Mutating a minibinder against an SCP domain-containing protein

The target is an SCP domain-containing protein from Adineta steineri.

Target sequence: MIHYDDDNDDDEEDDDDEDEGAQRCAEQMARTGKLEHSPAEMRNLGRQTLGENFSASFQSELTGEKMVRKWMKEGKRYMFGFDGRKDTENFTQSVWQASREIGVGRARSEDGNWWYGVVVFDPPGNIPNQYSNNVFLPADKA

Starting binder: RRPRVRRLEPDAPLLADAEPLDDFVFDDDAPDGAAQAYAFDGAAYLYRKRNGRTERLVIDFDDDQ

Predicted structure:
Amino acid sequence: MIHYDDDNDDDEEDDDDEDEGAQRCAEQMARTGKLEHSPAEMRNLGRQTLGENFSASFQSELTGEKMVRKWMKEGKRYMFGFDGRKDTENFTQSVWQASREIGVGRARSEDGNWWYGVVVFDPPGNIPNQYSNNVFLPADKA
Amino acid sequence: RRPRVRRLEPDAPLLADAEPLDDFVFDDDAPDGAAQAYAFDGAAYLYRKRNGRTERLVIDFDDDQ
């Protein structure tokens, strides 16, 4: 698939490669209506495949707060000390110690009813056998 | 033109008015590895402690660009 040349110059010179990658992934989800990981090549910005968190919202605007609130709730299911599963992967990626920068994107479905949001992470997280070095027990409650 | 900074910000200040997004407590004395998320004004702030320093990622959407 080839992207059209959309160099209409508003923000193209604002070269945030991670944001462009996340936006492309969100737009794909909005086109297909499927809330699932983007193809690896779509998250590969020429040097490495990025980690990916995603979320969707029906009609309500999807914000950073709304996405991260959902992702952090997955932590209640996460078993610290173990590799994560699909139902906790957004949590573990969000707190992954080795991930140092992100890109963000969001898009609406063609019928306007759904918002899709994506955050990509560089370096990627959720690597097998690396959870205990990147996802730590929470501090005691005060 | 500079892109928005989306790299971990070292020595990031804690936000006085932000809402915690889970039950964890996070302050300058948190041990390395500690992580916490906060919300403020529609954005999320992912904090973590590393090498004795408080680092932060900001997840927001810029409505005007």

All structures and binding effects described here are computed, not measured.

Q: True or false: mutating binder Arg48 to Lys weakens predicted binding.

A: False; it barely shifts. Arg48, on the second strand, hydrogen-bonds to the target backbone at Ser94, Trp96 and Ser99. Lys keeps the last two bonds and leans on target Val95, so it seems an adequate substitute. The starting binder remains the working design.

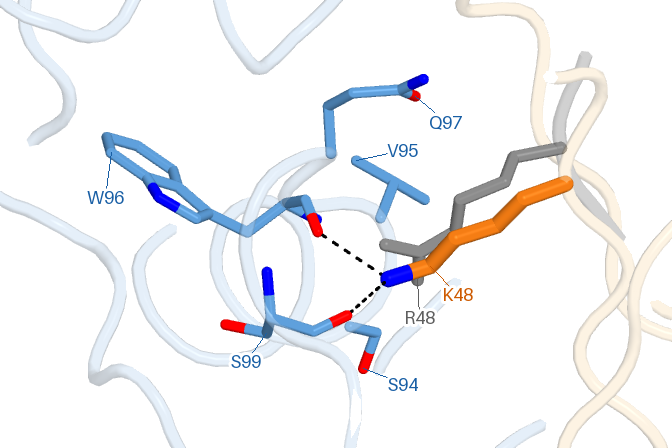
Arg48 to Lys near target Ser94, Val95, Trp96 and Ser99, with the old side chain gray, the new one orange and target residues blue. The close-ups each come from a single predicted structure, whose polar contacts are dashed; the text counts only contacts that most of the models share.

Q: Might the binder's Gly42 to Asp variant be expected to bind more poorly?

A: No; it should bind better. This loop residue keeps its backbone hydrogen bonds to target Gly64 and Glu65 and adds contact with Thr63, which may outweigh having a negative charge near Glu65. Asp42 joins the working design.

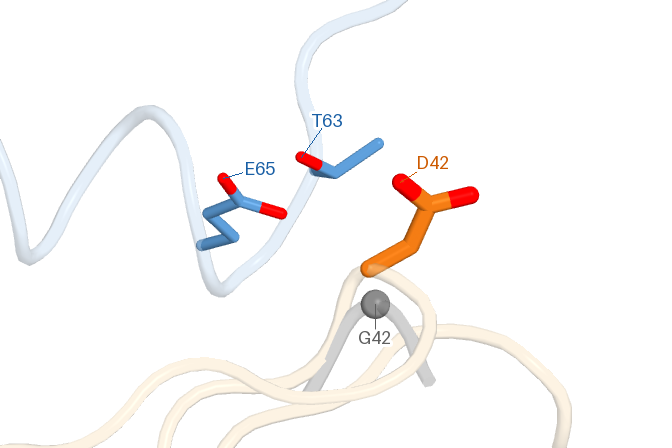
Gly42 to Asp beside target Thr63 and Glu65.

Q: Do binder Asp22 to Met and Phe24 to Gly disrupt predicted association?

A: No, they promote it. In this loop, Asp22 only grazes target Met72, whereas Met nestles against Met72, Phe91 and Val95. Gly24 gives up the ring's contacts with target Phe91, Pro138 and Lys141. A flexible nonpolar chain plausibly suits this greasy patch, though neither mutation is tested alone. Both are kept.

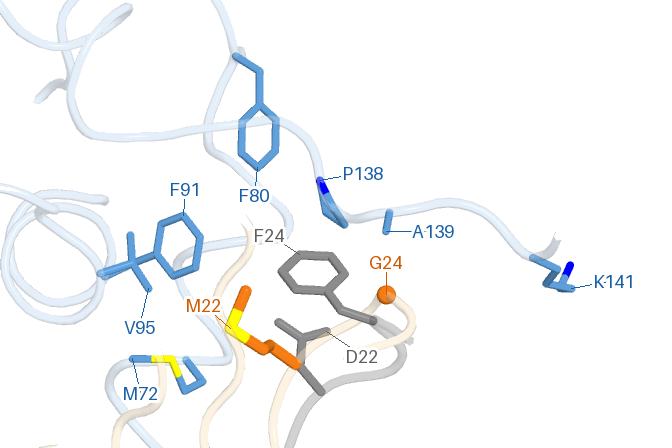
Asp22 to Met and Phe24 to Gly near target Met72, Phe91, Val95 and Pro138.

Q: True or false: binder Arg6 to His with Ala16 to Pro weakens predicted binding.

A: False; it hardly moves. Both lie in loops. His6 trades a salt bridge to target Asp19 for a hydrogen bond and loses Val104, but keeps its backbone bond to Ile102, which may suffice. Position 16 has no lasting target contact. Neither is adopted.

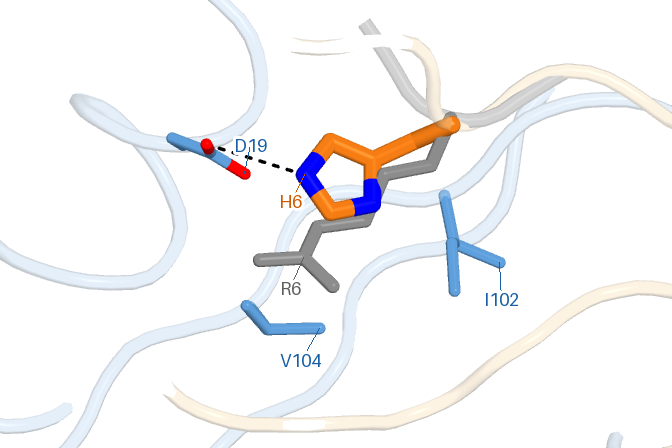
Arg6 to His beside target Asp19, Ile102 and Val104.

Q: Might the binder's Val25 to Glu variant be expected to bind more poorly?

A: No; binding should be similar. This loop position loses a backbone hydrogen bond to target Ala139 and brings a like charge near Asp140. Both look unfavorable, so the contacts leave the tolerance unexplained. Val25 stays.

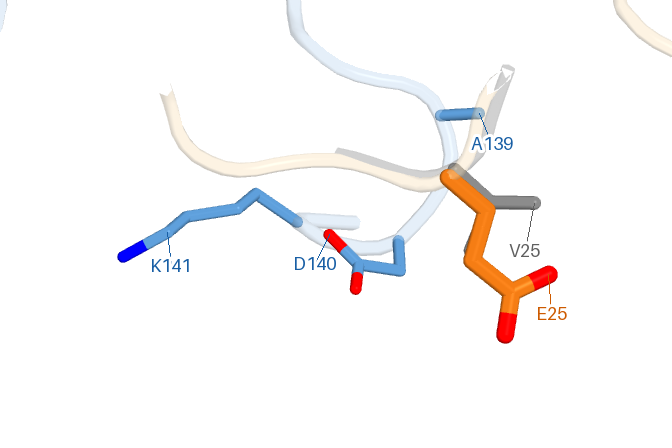
Val25 to Glu near target Ala139, Asp140 and Lys141.

Q: Do binder Gly33 to Ser, Ala35 to Phe, Asp42 to Gln and Leu46 to His disrupt predicted association?

A: Yes, severely, and the candidate cannot be placed reliably. In the working design, strand residues Gly33, Ala35 and Leu46 meet target Gln97, Val95 and Ser94 respectively, while Asp42 holds its loop against Thr63. Phe might crowd a snug site and His might fit poorly, but no culprit is isolated. All are dropped.

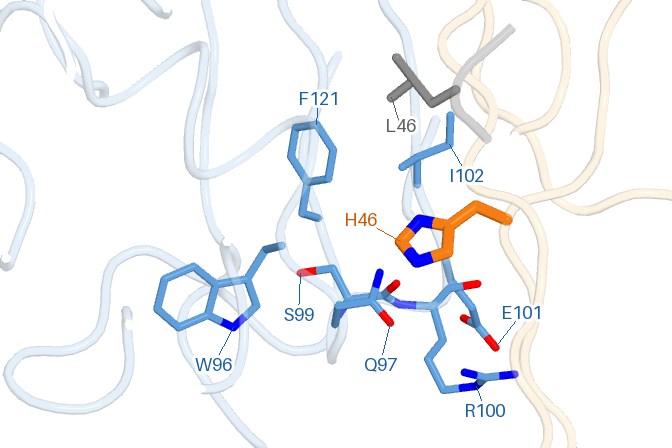
Leu46 to His, overlaid on the earlier pose, with target Trp96, Gln97, Ser99 and Arg100.

Q: True or false: binder Arg50 to Met with Ile59 to Ala weakens predicted binding.

A: True, greatly; no dependable pose emerges. Met would remove the second strand's like-charge approach to target Arg100, which looks harmless. Ala would shorten the third-strand side chain that covers target Ile102 and Val119. Lost nonpolar contact is the likelier cause, though unproven. The pair is discarded.

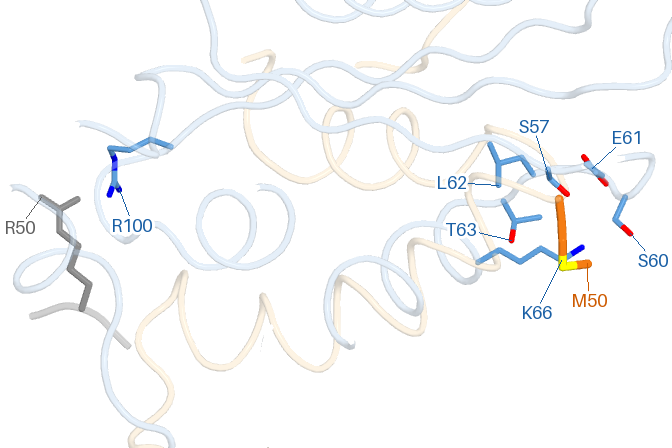
Arg50 to Met, overlaid on the earlier pose, with target Glu61, Leu62, Thr63 and Arg100.

Q: Might binder Ala16 to Pro alone be expected to give poorer binding?

A: No; binding should be similar. Neither residue steadily touches the target, and the loop apparently accepts proline's rigidity. Ala16 stays.

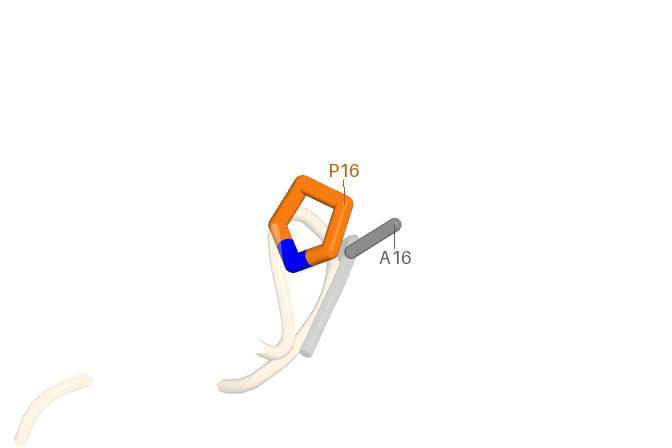
Ala16 to Pro, with no target residue near enough to draw.

Q: Do binder Arg4 to Lys, Ala44 to Tyr, Leu57 to Gln and Ile59 to Lys disrupt predicted association?

A: Yes, heavily, leaving the binding geometry uncertain. Loop residue Arg4 only brushes target Asp19, but on the strands Ala44 rests against target Val68, and Leu57 and Ile59 against Ile102. Added bulk or polar groups at these nonpolar contacts could each be responsible. None is kept.

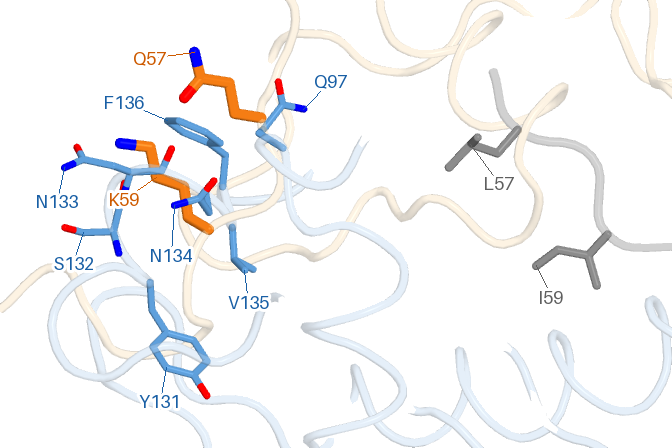
Leu57 to Gln and Ile59 to Lys, overlaid on the earlier pose, with target Gln97, Tyr131 and Phe136.

Q: True or false: binder Arg7 to Glu, Asp23 to Glu, Ala37 to Glu and Ile59 to Val weaken predicted binding.

A: True, by a wide margin, with no trustworthy pose. Loop residues Arg7 and Asp23 form salt bridges with target Glu101 and Lys76, and first-strand Ala37 touches Met72. The mutations reverse one charge, extend another, put an acid by Met72 and trim Ile59. Any might contribute, and all are dropped.

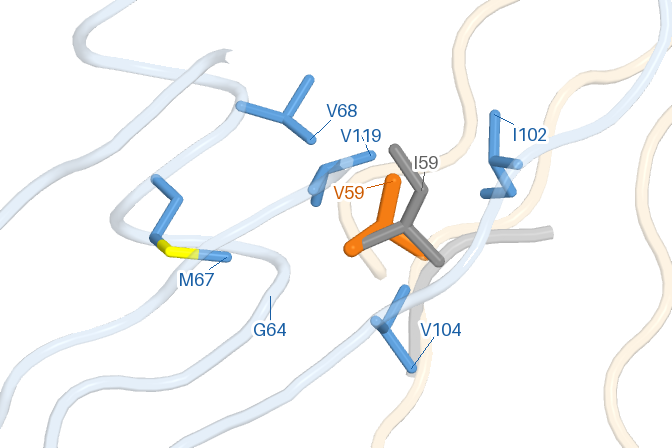
Ile59 to Val near target Val68, Ile102, Val104 and Val119.

Q: Might the binder with Arg2 to Pro, Arg6 to His, Val25 to Glu and Asp63 to Pro be expected to bind more poorly?

A: No; it should bind better. All four are in loops. Position 6 loses its hold on target Asp19, Ile102 and Val104, and Glu25 only skims Ala139 and Asp140. Pro2 makes no steady contact, and Pro63 just reaches target Arg106. These contacts do not explain the gain. The prolines might stiffen the chain ends, but neither is tested alone. All four enter the working design.

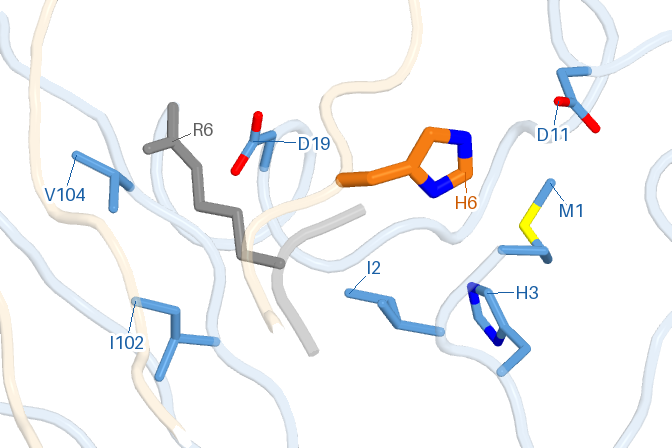
Arg6 to His near target Asp19, Ile102 and Val104.

Q: Does binder Leu8 to Tyr disrupt predicted association?

A: No, it is essentially unaffected. Where this loop's Leu grazes target Arg100, Tyr lies against it and forms a backbone hydrogen bond. Binder Leu46 and Arg48 lose their contacts with target Ser94, however, so gains and losses may cancel. Leu8 stays.

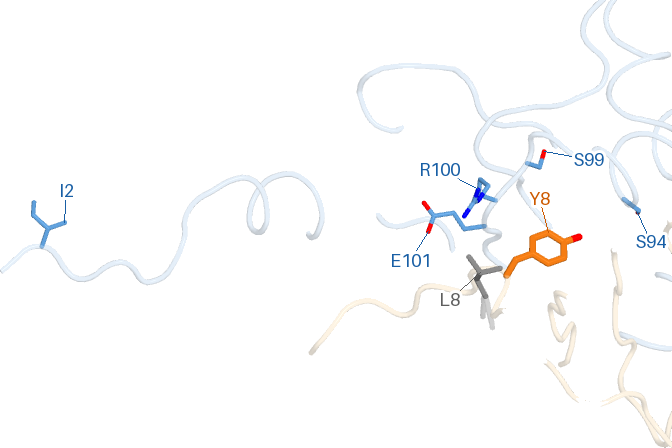
Leu8 to Tyr near target Arg100 and Glu101.

Q: True or false: binder Val58 to Leu weakens predicted binding.

A: False; it barely changes. Either side chain on this third-strand position makes only glancing contact with target Ile102 and Val104, so its size probably matters little. Val58 stays.

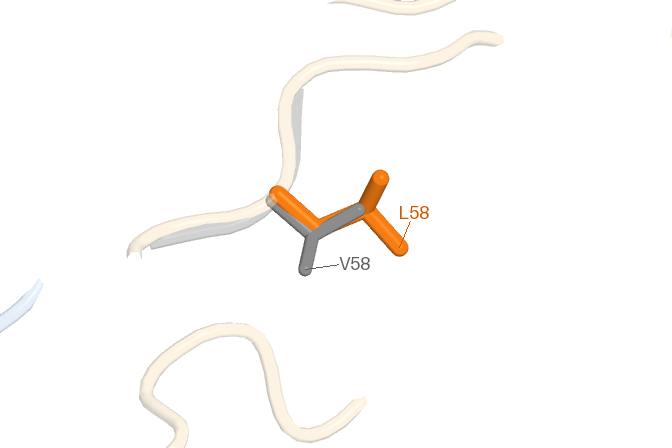
Val58 to Leu, with no target residue close enough to show.

Q: Might the binder with His6 to Phe, Leu21 to Phe, Leu57 to Arg and Phe61 to Gln be expected to bind more poorly?

A: Yes, far more poorly, and its placement is unreliable. His6 has no steady contact, but Leu21 lies against the target helix at Val68, Arg69 and Met72, and Leu57 covers Ile102. Loop residue Phe61 spans target Thr63, Met67 and Val104 through Arg106. Losing that ring or charging position 57 could be costly, though blame cannot be assigned. None is kept.

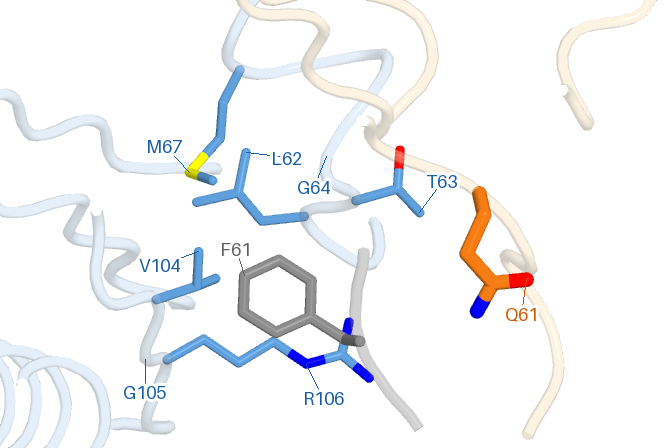
Phe61 to Gln, overlaid on the earlier pose, with target Thr63, Met67, Val104 and Arg106.

Q: Does binder Pro10 to Ile disrupt predicted association?

A: No, it is about the same, probably because neither residue in this loop position engages the target steadily. Pro10 stays.

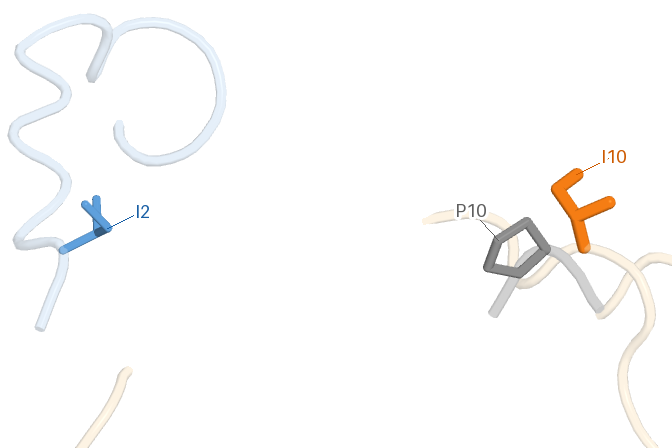
Pro10 to Ile near target Ile2.

Q: True or false: binder Leu21 to Ile with Asp23 to Glu weakens predicted binding.

A: True. In this loop, Ile21 keeps the helix contacts, but Glu23 loses the salt bridge to target Lys76 and most contact with Pro138. Binder Met22 also leaves target Phe91. The longer acid may fit poorly, although branched Ile could equally shift the loop. Both are dropped.

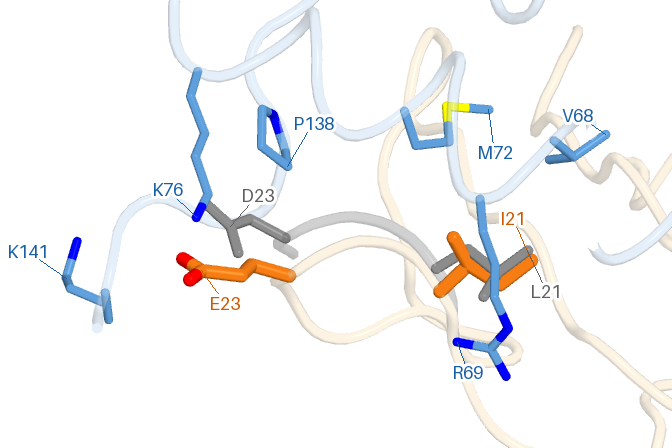
Leu21 to Ile and Asp23 to Glu near target Val68, Met72, Lys76 and Pro138.

The best design, predicted to bind far better than the start, carries Pro2, His6, Met22, Gly24, Glu25, Asp42 and Pro63.

Final binder: RPPRVHRLEPDAPLLADAEPLMDGEFDDDAPDGAAQAYAFDDAAYLYRKRNGRTERLVIDFDPDQ

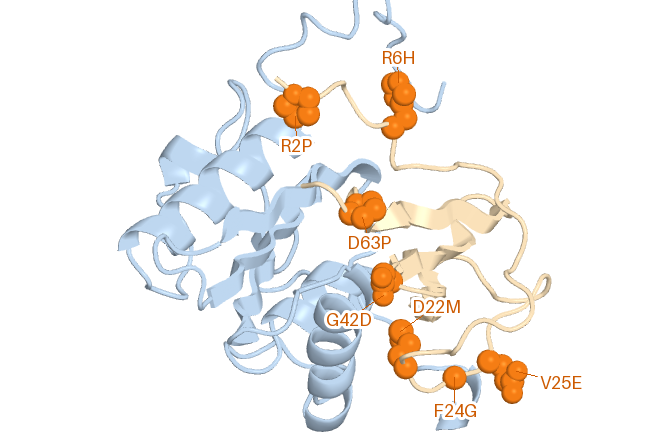
The final complex, target pale blue and binder pale orange, with changed side chains as orange spheres.

The predictions favor nonpolar side chains on two target patches. Binder Leu21 and Met22 cover the helical surface around target Val68, Met72, Phe91 and Val95, flanked by small alanines at binder positions 35, 37 and 44. Binder Leu57, Ile59 and aromatic Phe61 cover the strand surface around target Ile102, Val104 and Val119.

Around these, the models favor Asp42 beside target Thr63, Arg or Lys at binder position 48 for backbone hydrogen bonds, and complementary charges: binder Arg7, Glu19, Asp23 and Glu55 pair with target Asp19, Arg69, Lys76 and Arg100, respectively. They argue against enlarging those alanines, shrinking Ile59, making the nonpolar contacts polar or lengthening Asp23, although each warning comes from candidates with several mutations.